The target is a transcriptional regulator LmrA/YxaF-like C-terminal domain-containing protein from Bacillaceae.

Target sequence: MNQIIEVSGAPKGSIYYHFPGGKEEIAVEAVKHVGNEIKTMIKKELASSEDAAAAFRYHAEKIASYFDVPLSHENSGLHIGLIASETALTSEPIRQACQETYNEWQSLYKEKLLLSGFSEERSKELALLVSSMIEGAVMLSNTYGNGKPLRNIAEHFTYVFRVQ

Starting binder: MSESEEDEFIRNLNKADLYALLVLILFRSPDAREAYEEVKRLYERVKEHPDNPEHEENLEILEEYMEQLEEAIEEEERRQ

Predicted complex (target, then binder):
Amino acid sequence: MNQIIEVSGAPKGSIYYHFPGGKEEIAVEAVKHVGNEIKTMIKKELASSEDAAAAFRYHAEKIASYFDVPLSHENSGLHIGLIASETALTSEPIRQACQETYNEWQSLYKEKLLLSGFSEERSKELALLVSSMIEGAVMLSNTYGNGKPLRNIAEHFTYVFRVQ
Amino acid sequence: MSESEEDEFIRNLNKADLYALLVLILFRSPDAREAYEEVKRLYERVKEHPDNPEHEENLEILEEYMEQLEEAIEEEERRQ
């Protein structure tokens, strides 16, 4: 949280005063654009295999590969979860754009699981679980500066998708 | 970051990474004016690397965001 907000004591309701028709709307649009670009990559990567565990493993490994290249700038990737948490009390439109983005990505996960033979209810449950695993692993990978968290979850999708 | 590593990143900048940079600029800048200045710096860097296959699209996206930020600057500064 920036020092100006802390010093000013800005209340939760300051969204009305800070973002009327300005930078906030631009940020909402940018979040949606990132969300759409990632959605395209998800579709392509999940099509890599008819087997769900193999497809999700490939998807997680592709994300992990962004951390293999020594990037010398401060932007190693976007983390929607961080934006949602930073804006949760200050920008309802941005929080909603992040939520819609997550819902769209989870719909693609669910569609893949349905095509792989899971029931409607199980596919919805597993899509949320996969989303949680990936976003948590992205957060840790950004923090640690390497893709090990993502490769760890990739190795475990076989267990996650186990059918008795 | 070394200048050669920045140049390499810009030469390979694709649309997905560009939008991600724009989101970071918008969220970390304190107001529209500072966001505009950061986007403009990125725009000038992209102009220096016309060999990027997405060069024209990247410039168009950045120009659109600069226009929107100019409008946001006017709005924010009128309200002060």

All structures and outcomes here are computed rather than measured, so real binding may differ.

What does M1P+D51E do to the starting binder, whose M1 rests on target H73 while D51 has no lasting contact? Predicted binding is about the same, so the start remains the parent, the design each new mutant is built from and compared with. P1 only grazes target L71 and E74, and E51 stays free. Binder F27 also loses target A27, V31 and I94 at no evident cost.

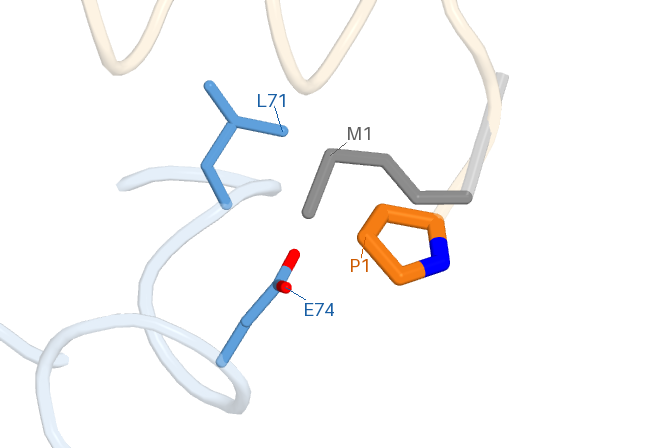
M1P near target L71 and E74, with the old binder overlaid on the new pose, the old side chain gray, the new one orange and target residues blue. Only one of the repeated predictions is pictured each time, with dashes for its possible hydrogen bonds; the discussion ignores those that don't recur across predictions.

What about F27I, in the binder's second helix, where phenylalanine meets target A27, V31, I83, T87 and I94? This mutation is expected to enhance affinity and becomes the parent. The binder repositions, with I27 against target F19, I83, E86 and T87, and binder R45 forming a salt bridge to target E74. A smaller, still hydrophobic side chain may let the helix settle better.

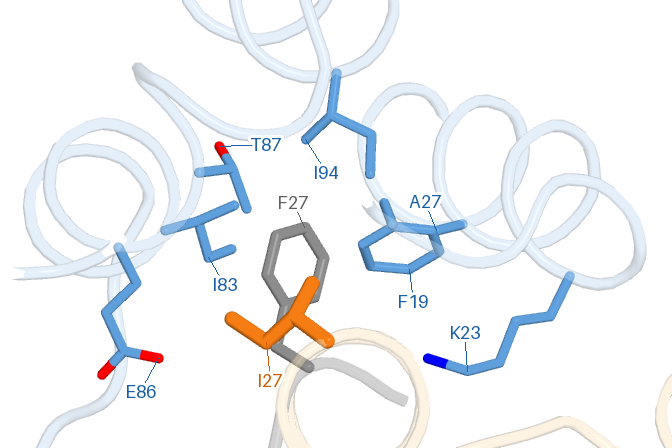
F27I among target F19, A27, I83, E86, T87 and I94.

How does L21V+R28A fare, given that this helix's L21 touches target E74 and its R28 forms a salt bridge with target E86? Predicted binding is weaker. V21 loses contact, A28 only brushes target I15, and the binder moves, drawing its A20 and L24 off target L78. Lost charge pairing or lost packing could be responsible.

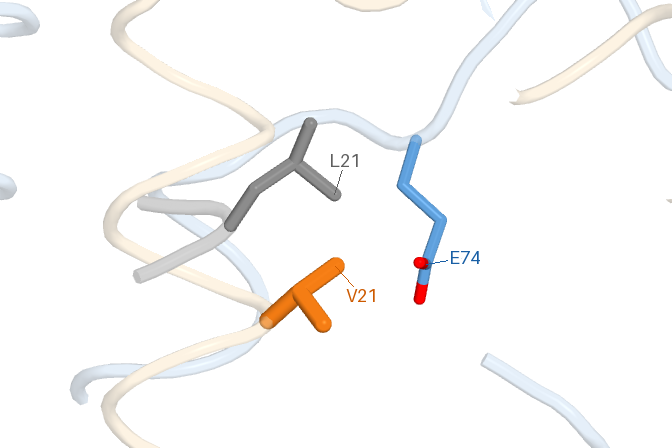
L21V beside target E74.

What does M1P do alone, now that the binder's M1 lies against target S72? Expected affinity hardly changes. P1 has no lasting contact, suggesting that this flexible end contributes little.

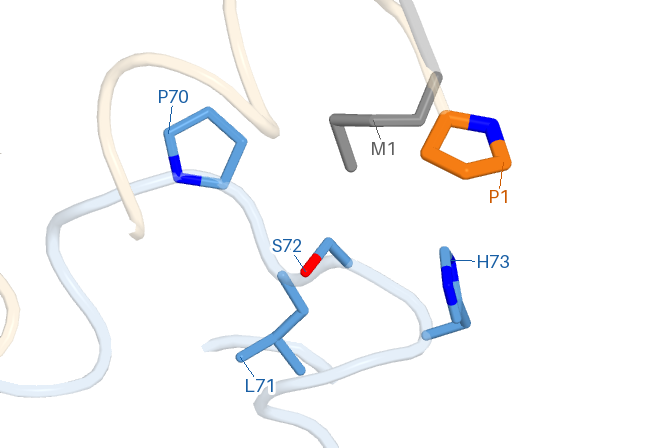
M1P near target P70, L71, S72 and H73.

What follows from F9H+Y19Q, where F9 in the first helix touches target E74 and N75, and Y19 in the second covers target H33 and V34? The mutant is predicted to bind far more weakly. H9 hydrogen-bonds to the backbone of target S72 and Q19 keeps the tyrosine's partners, but the binder shifts, losing packing at target L78 and the salt bridge to E74. Either polar replacement might remove useful nonpolar surface.

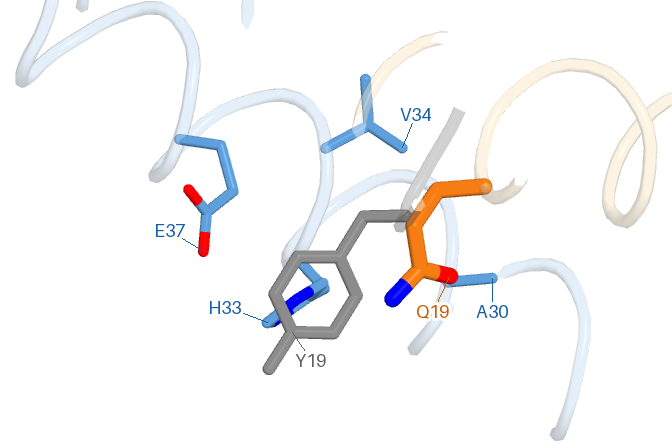
Y19Q with target A30, H33, V34 and E37.

And E75L, in the fourth helix, where glutamate just brushes target G22? It scores level with the parent. Although binder D17 now meets target L78, L75 finds no steady partner and probably has nothing to bury itself against.

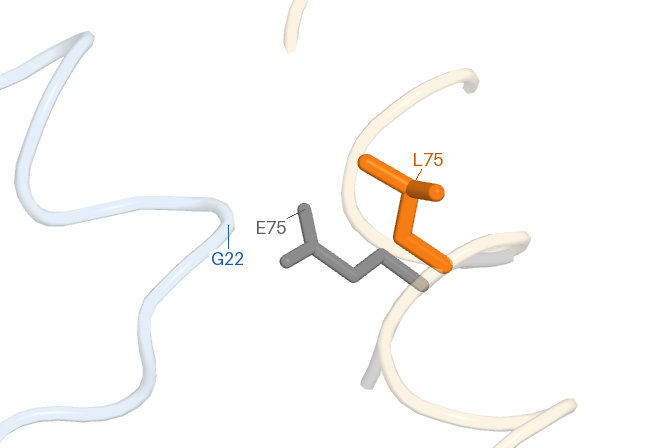
E75L near target G22.

What comes of P30Y+Y65W, when loop residue P30 grazes target P20 and K23, and fourth-helix Y65 lies on target I26 and A30? Predicted binding is much weaker. Y30 reaches target H18 and W65 keeps the same partners, but the binder is displaced, losing contacts with target E74 and L78. Added bulk or a loop loosened by losing proline could explain it.

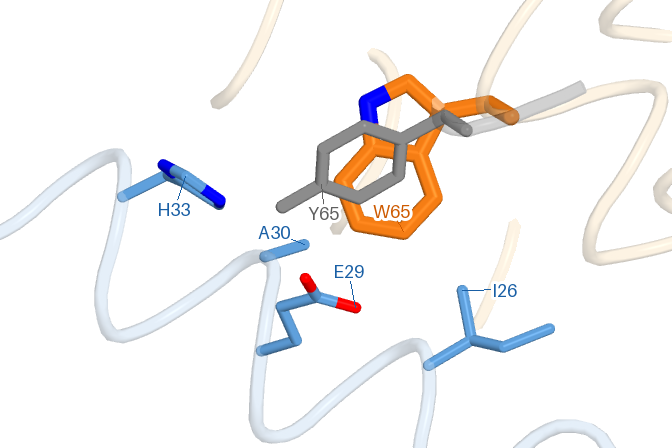
Y65W with target I26, E29, A30 and H33.

How about D31N+A72R, where loop residue D31 lightly touches target P20 and K23, and fourth-helix A72 sits against target G22? The pair is expected to reduce affinity sharply. N31 stays as peripheral as before, while R72 gains a hydrogen bond to the backbone of target G22 and a salt bridge with E25. Yet the binder moves and loses packing at target E74 and L78. Arginine may crowd a close approach, or the aspartate's charge may have mattered near K23.

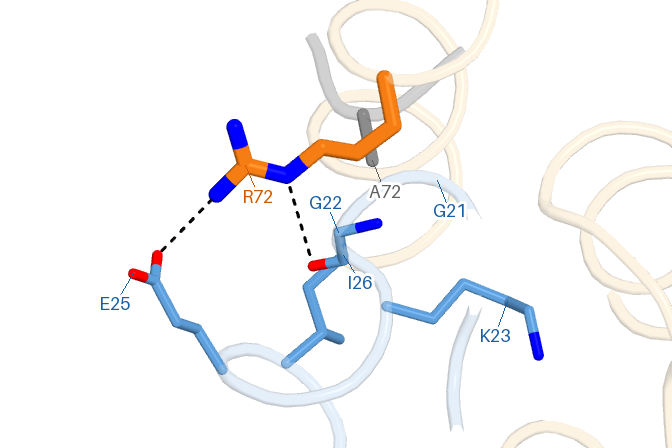
A72R with target G21, G22, K23, E25 and I26.

Where does K15P+Y65F lead, given the binder's K15 salt bridge to target E37 and its Y65 on target I26 and A30? It scores below the parent. F65 preserves those contacts, but P15 touches E37 without balancing its charge, and binder E57 now lies near that acid. Binder I27 also loses target F19 and I83. Repulsion is a plausible cause, though the missing hydroxyl could matter too.

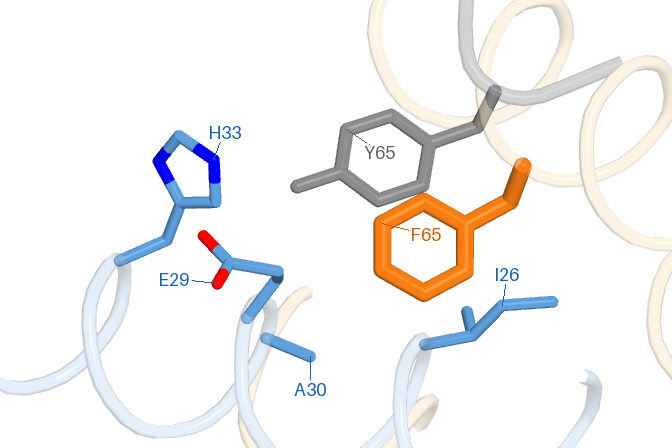
Y65F with target I26, E29, A30 and H33.

What of F9R+A20L, with F9 against target E74 and N75, and second-helix A20 against target L78? Predicted binding is essentially unchanged. R9 turns to target Y66, and L20 spreads across target V34, L78 and H79, while binder A16 loses target E37. The gains and losses may cancel.

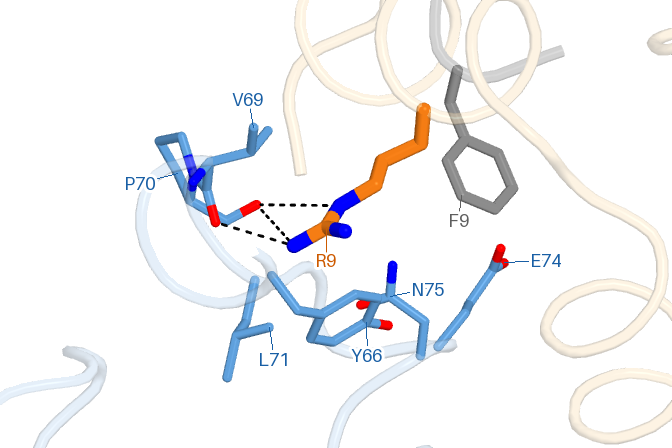
F9R with target Y66, L71, E74 and N75.

What does F9H do by itself to a position that touches target E74 and N75? The mutant scores about the same as the parent, with H9 resting on target S72. This points to Y19Q, alone or in combination, as the source of the earlier large drop. The tyrosine ring probably covers target H33 and V34 better than glutamine can.

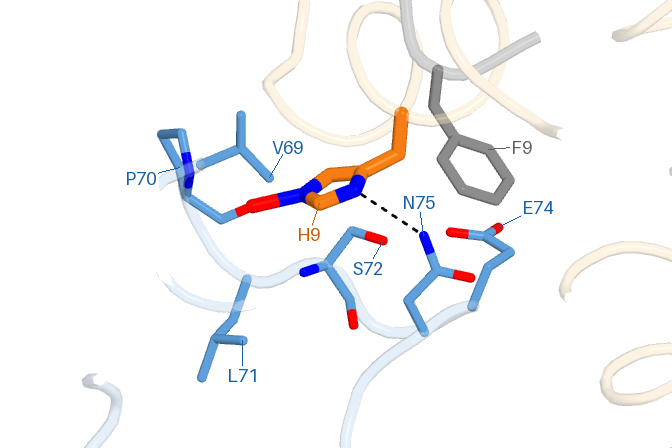
F9H with target L71, S72, E74 and N75.

What happens with D17Q+A32E, where second-helix D17 has no stable partner and third-helix A32 skims target K23? The mutant is predicted to bind more tightly and takes over as parent. Q17 meets target L78, as do binder F9 and L21, and E32 lies along target K23. Removing a charge beside leucine and adding an acid beside lysine could both help.

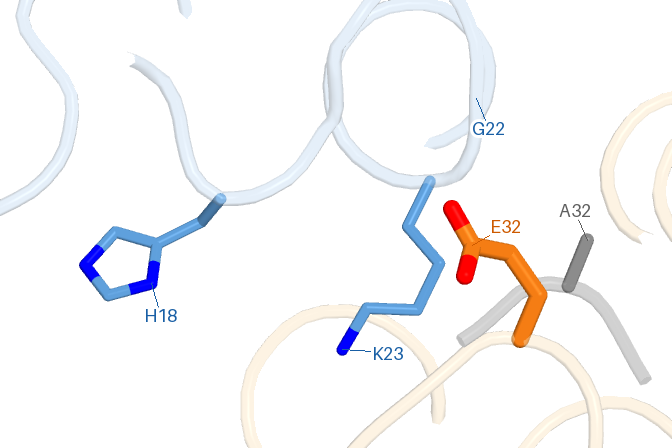
A32E with target H18, G22 and K23.

How does I27K+P30Y compare, when I27 contacts target E86 and T87 and P30 grazes target K23? It scores far below the parent. K27 forms a salt bridge with E86 and still touches T87, while Y30 stays marginal, but the binder shifts and its R45 loses target E74. Lysine may suit a partly nonpolar site poorly, although P30Y has now appeared in two heavy losses and is also suspect.

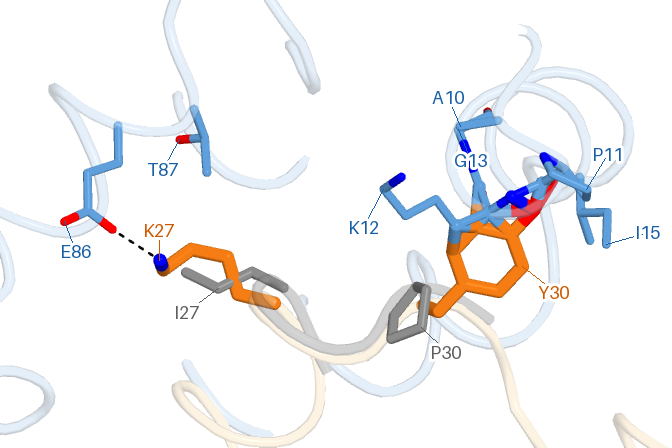
I27K+P30Y with target K12, I15, E86 and T87.

What about E57K+Q68M in the fourth helix, where E57 is free of the target and Q68 touches target I26? Expected affinity stays about level. K57 remains free, while M68 adds target Y17 and F19 to I26. The contacts do not explain why this extra packing brings no gain.

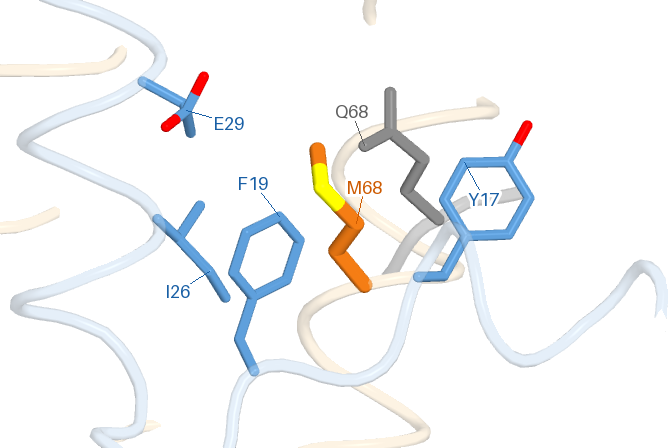
Q68M with target Y17, F19, I26 and E29.

What results from L21T+S29T, with L21 on target L78 and the backbone of loop residue S29 hydrogen-bonded to target K23? Predicted binding barely moves. T21 exchanges L78 for a hydrogen bond to target N75, perhaps an even trade. T29 keeps the bond to K23, which needs no particular side chain.

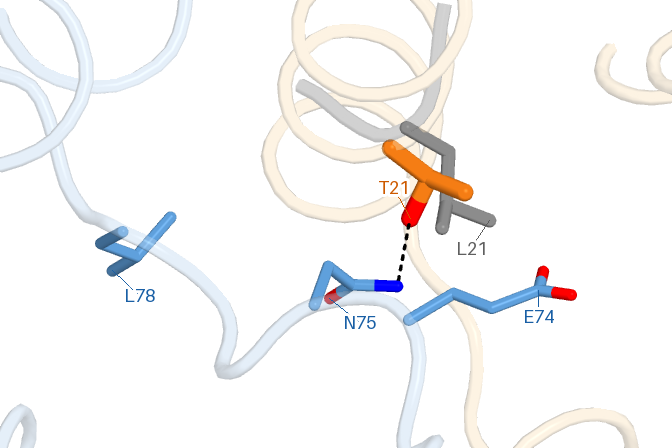
L21T with target E74, N75 and L78.

What do the charge reversals E60R+E71K do at fourth-helix positions with no lasting target contact? The mutant scores alongside the parent. Neither new side chain engages the target, so their charges probably count for little.

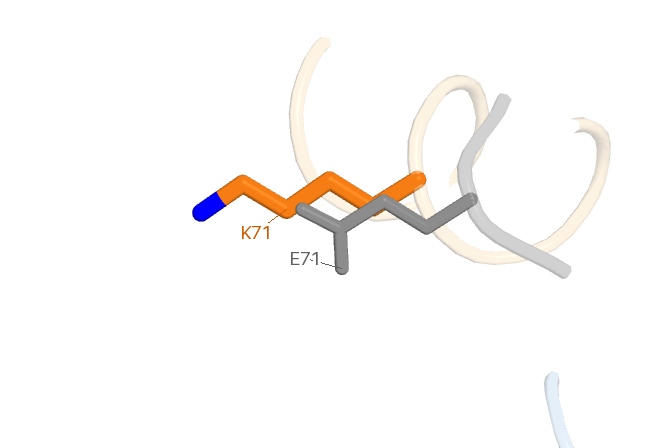
E71K, with no target residue close enough to draw.

And A20G+E64R, where A20 touches target L78 and fourth-helix E64 has no steady partner? These mutations are expected to enhance affinity and are kept. G20 lightly meets target V34, G77 and L78, and R64 brushes target H33. The binder resettles, with its N14 and Q17 hydrogen-bonding to target Y66 and N75 respectively, and its E6 no longer close to the like-charged target E74. Glycine may make room for this arrangement, but its effect cannot be separated from arginine's.

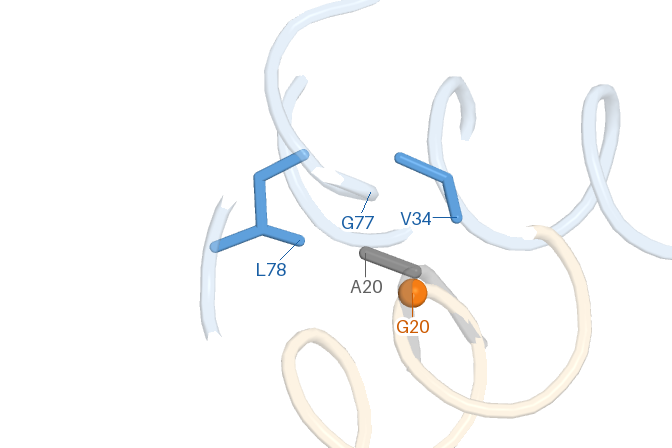
A20G with target V34, G77 and L78.

The best design overall carries D17Q+A20G+F27I+A32E+E64R. It is predicted to bind far more tightly than the start, with a confidently modelled interface.

Final binder: MSESEEDEFIRNLNKAQLYGLLVLILIRSPDEREAYEEVKRLYERVKEHPDNPEHEENLEILERYMEQLEEAIEEEERRQ

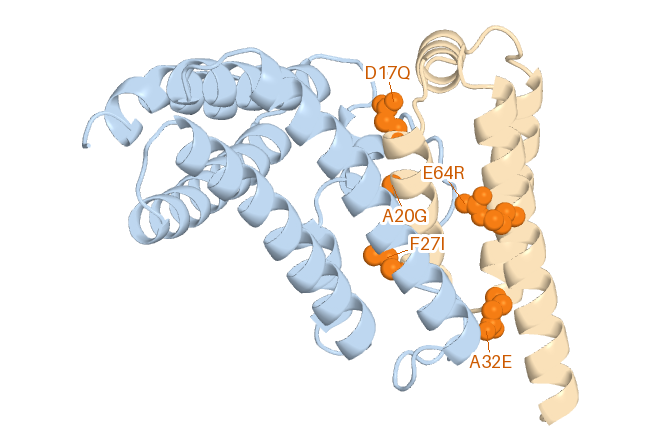
The final complex, with the target pale blue, the binder pale orange and side chains that differ from the start as orange spheres.

What, then, does this target want? The predictions favor a largely hydrophobic face on the binder's second helix: an aromatic Y19 over target H33 and V34, V23 against A30, V31 and I83, L26 against I26 and A27, and a compact I27 against I83, E86 and T87. Binder Y65 and L69 add cover for target I26, with a small A72 beside G22. Of these choices, only isoleucine at 27 is tested alone.

Around that face, the predictions favor matching charges: binder K15 with target E37, R28 with E86, and E32 near K23, which the backbones of binder L26 and S29 also hold. Neutral, polar Q17 and tiny G20 fit well, though each arrives with a second mutation. Binder positions 1, 9, 51, 57, 60, 71 and 75 tolerate the changes tried.

The predictions argue for caution about removing the Y19 ring, the K15 or R28 salt bridges or the P30 proline, and about lysine at 27 or bulk at 65 and 72, although this evidence comes from paired mutations. A new salt bridge or a broader contact is no gain in itself, and has to be judged by how the whole binder sits afterward.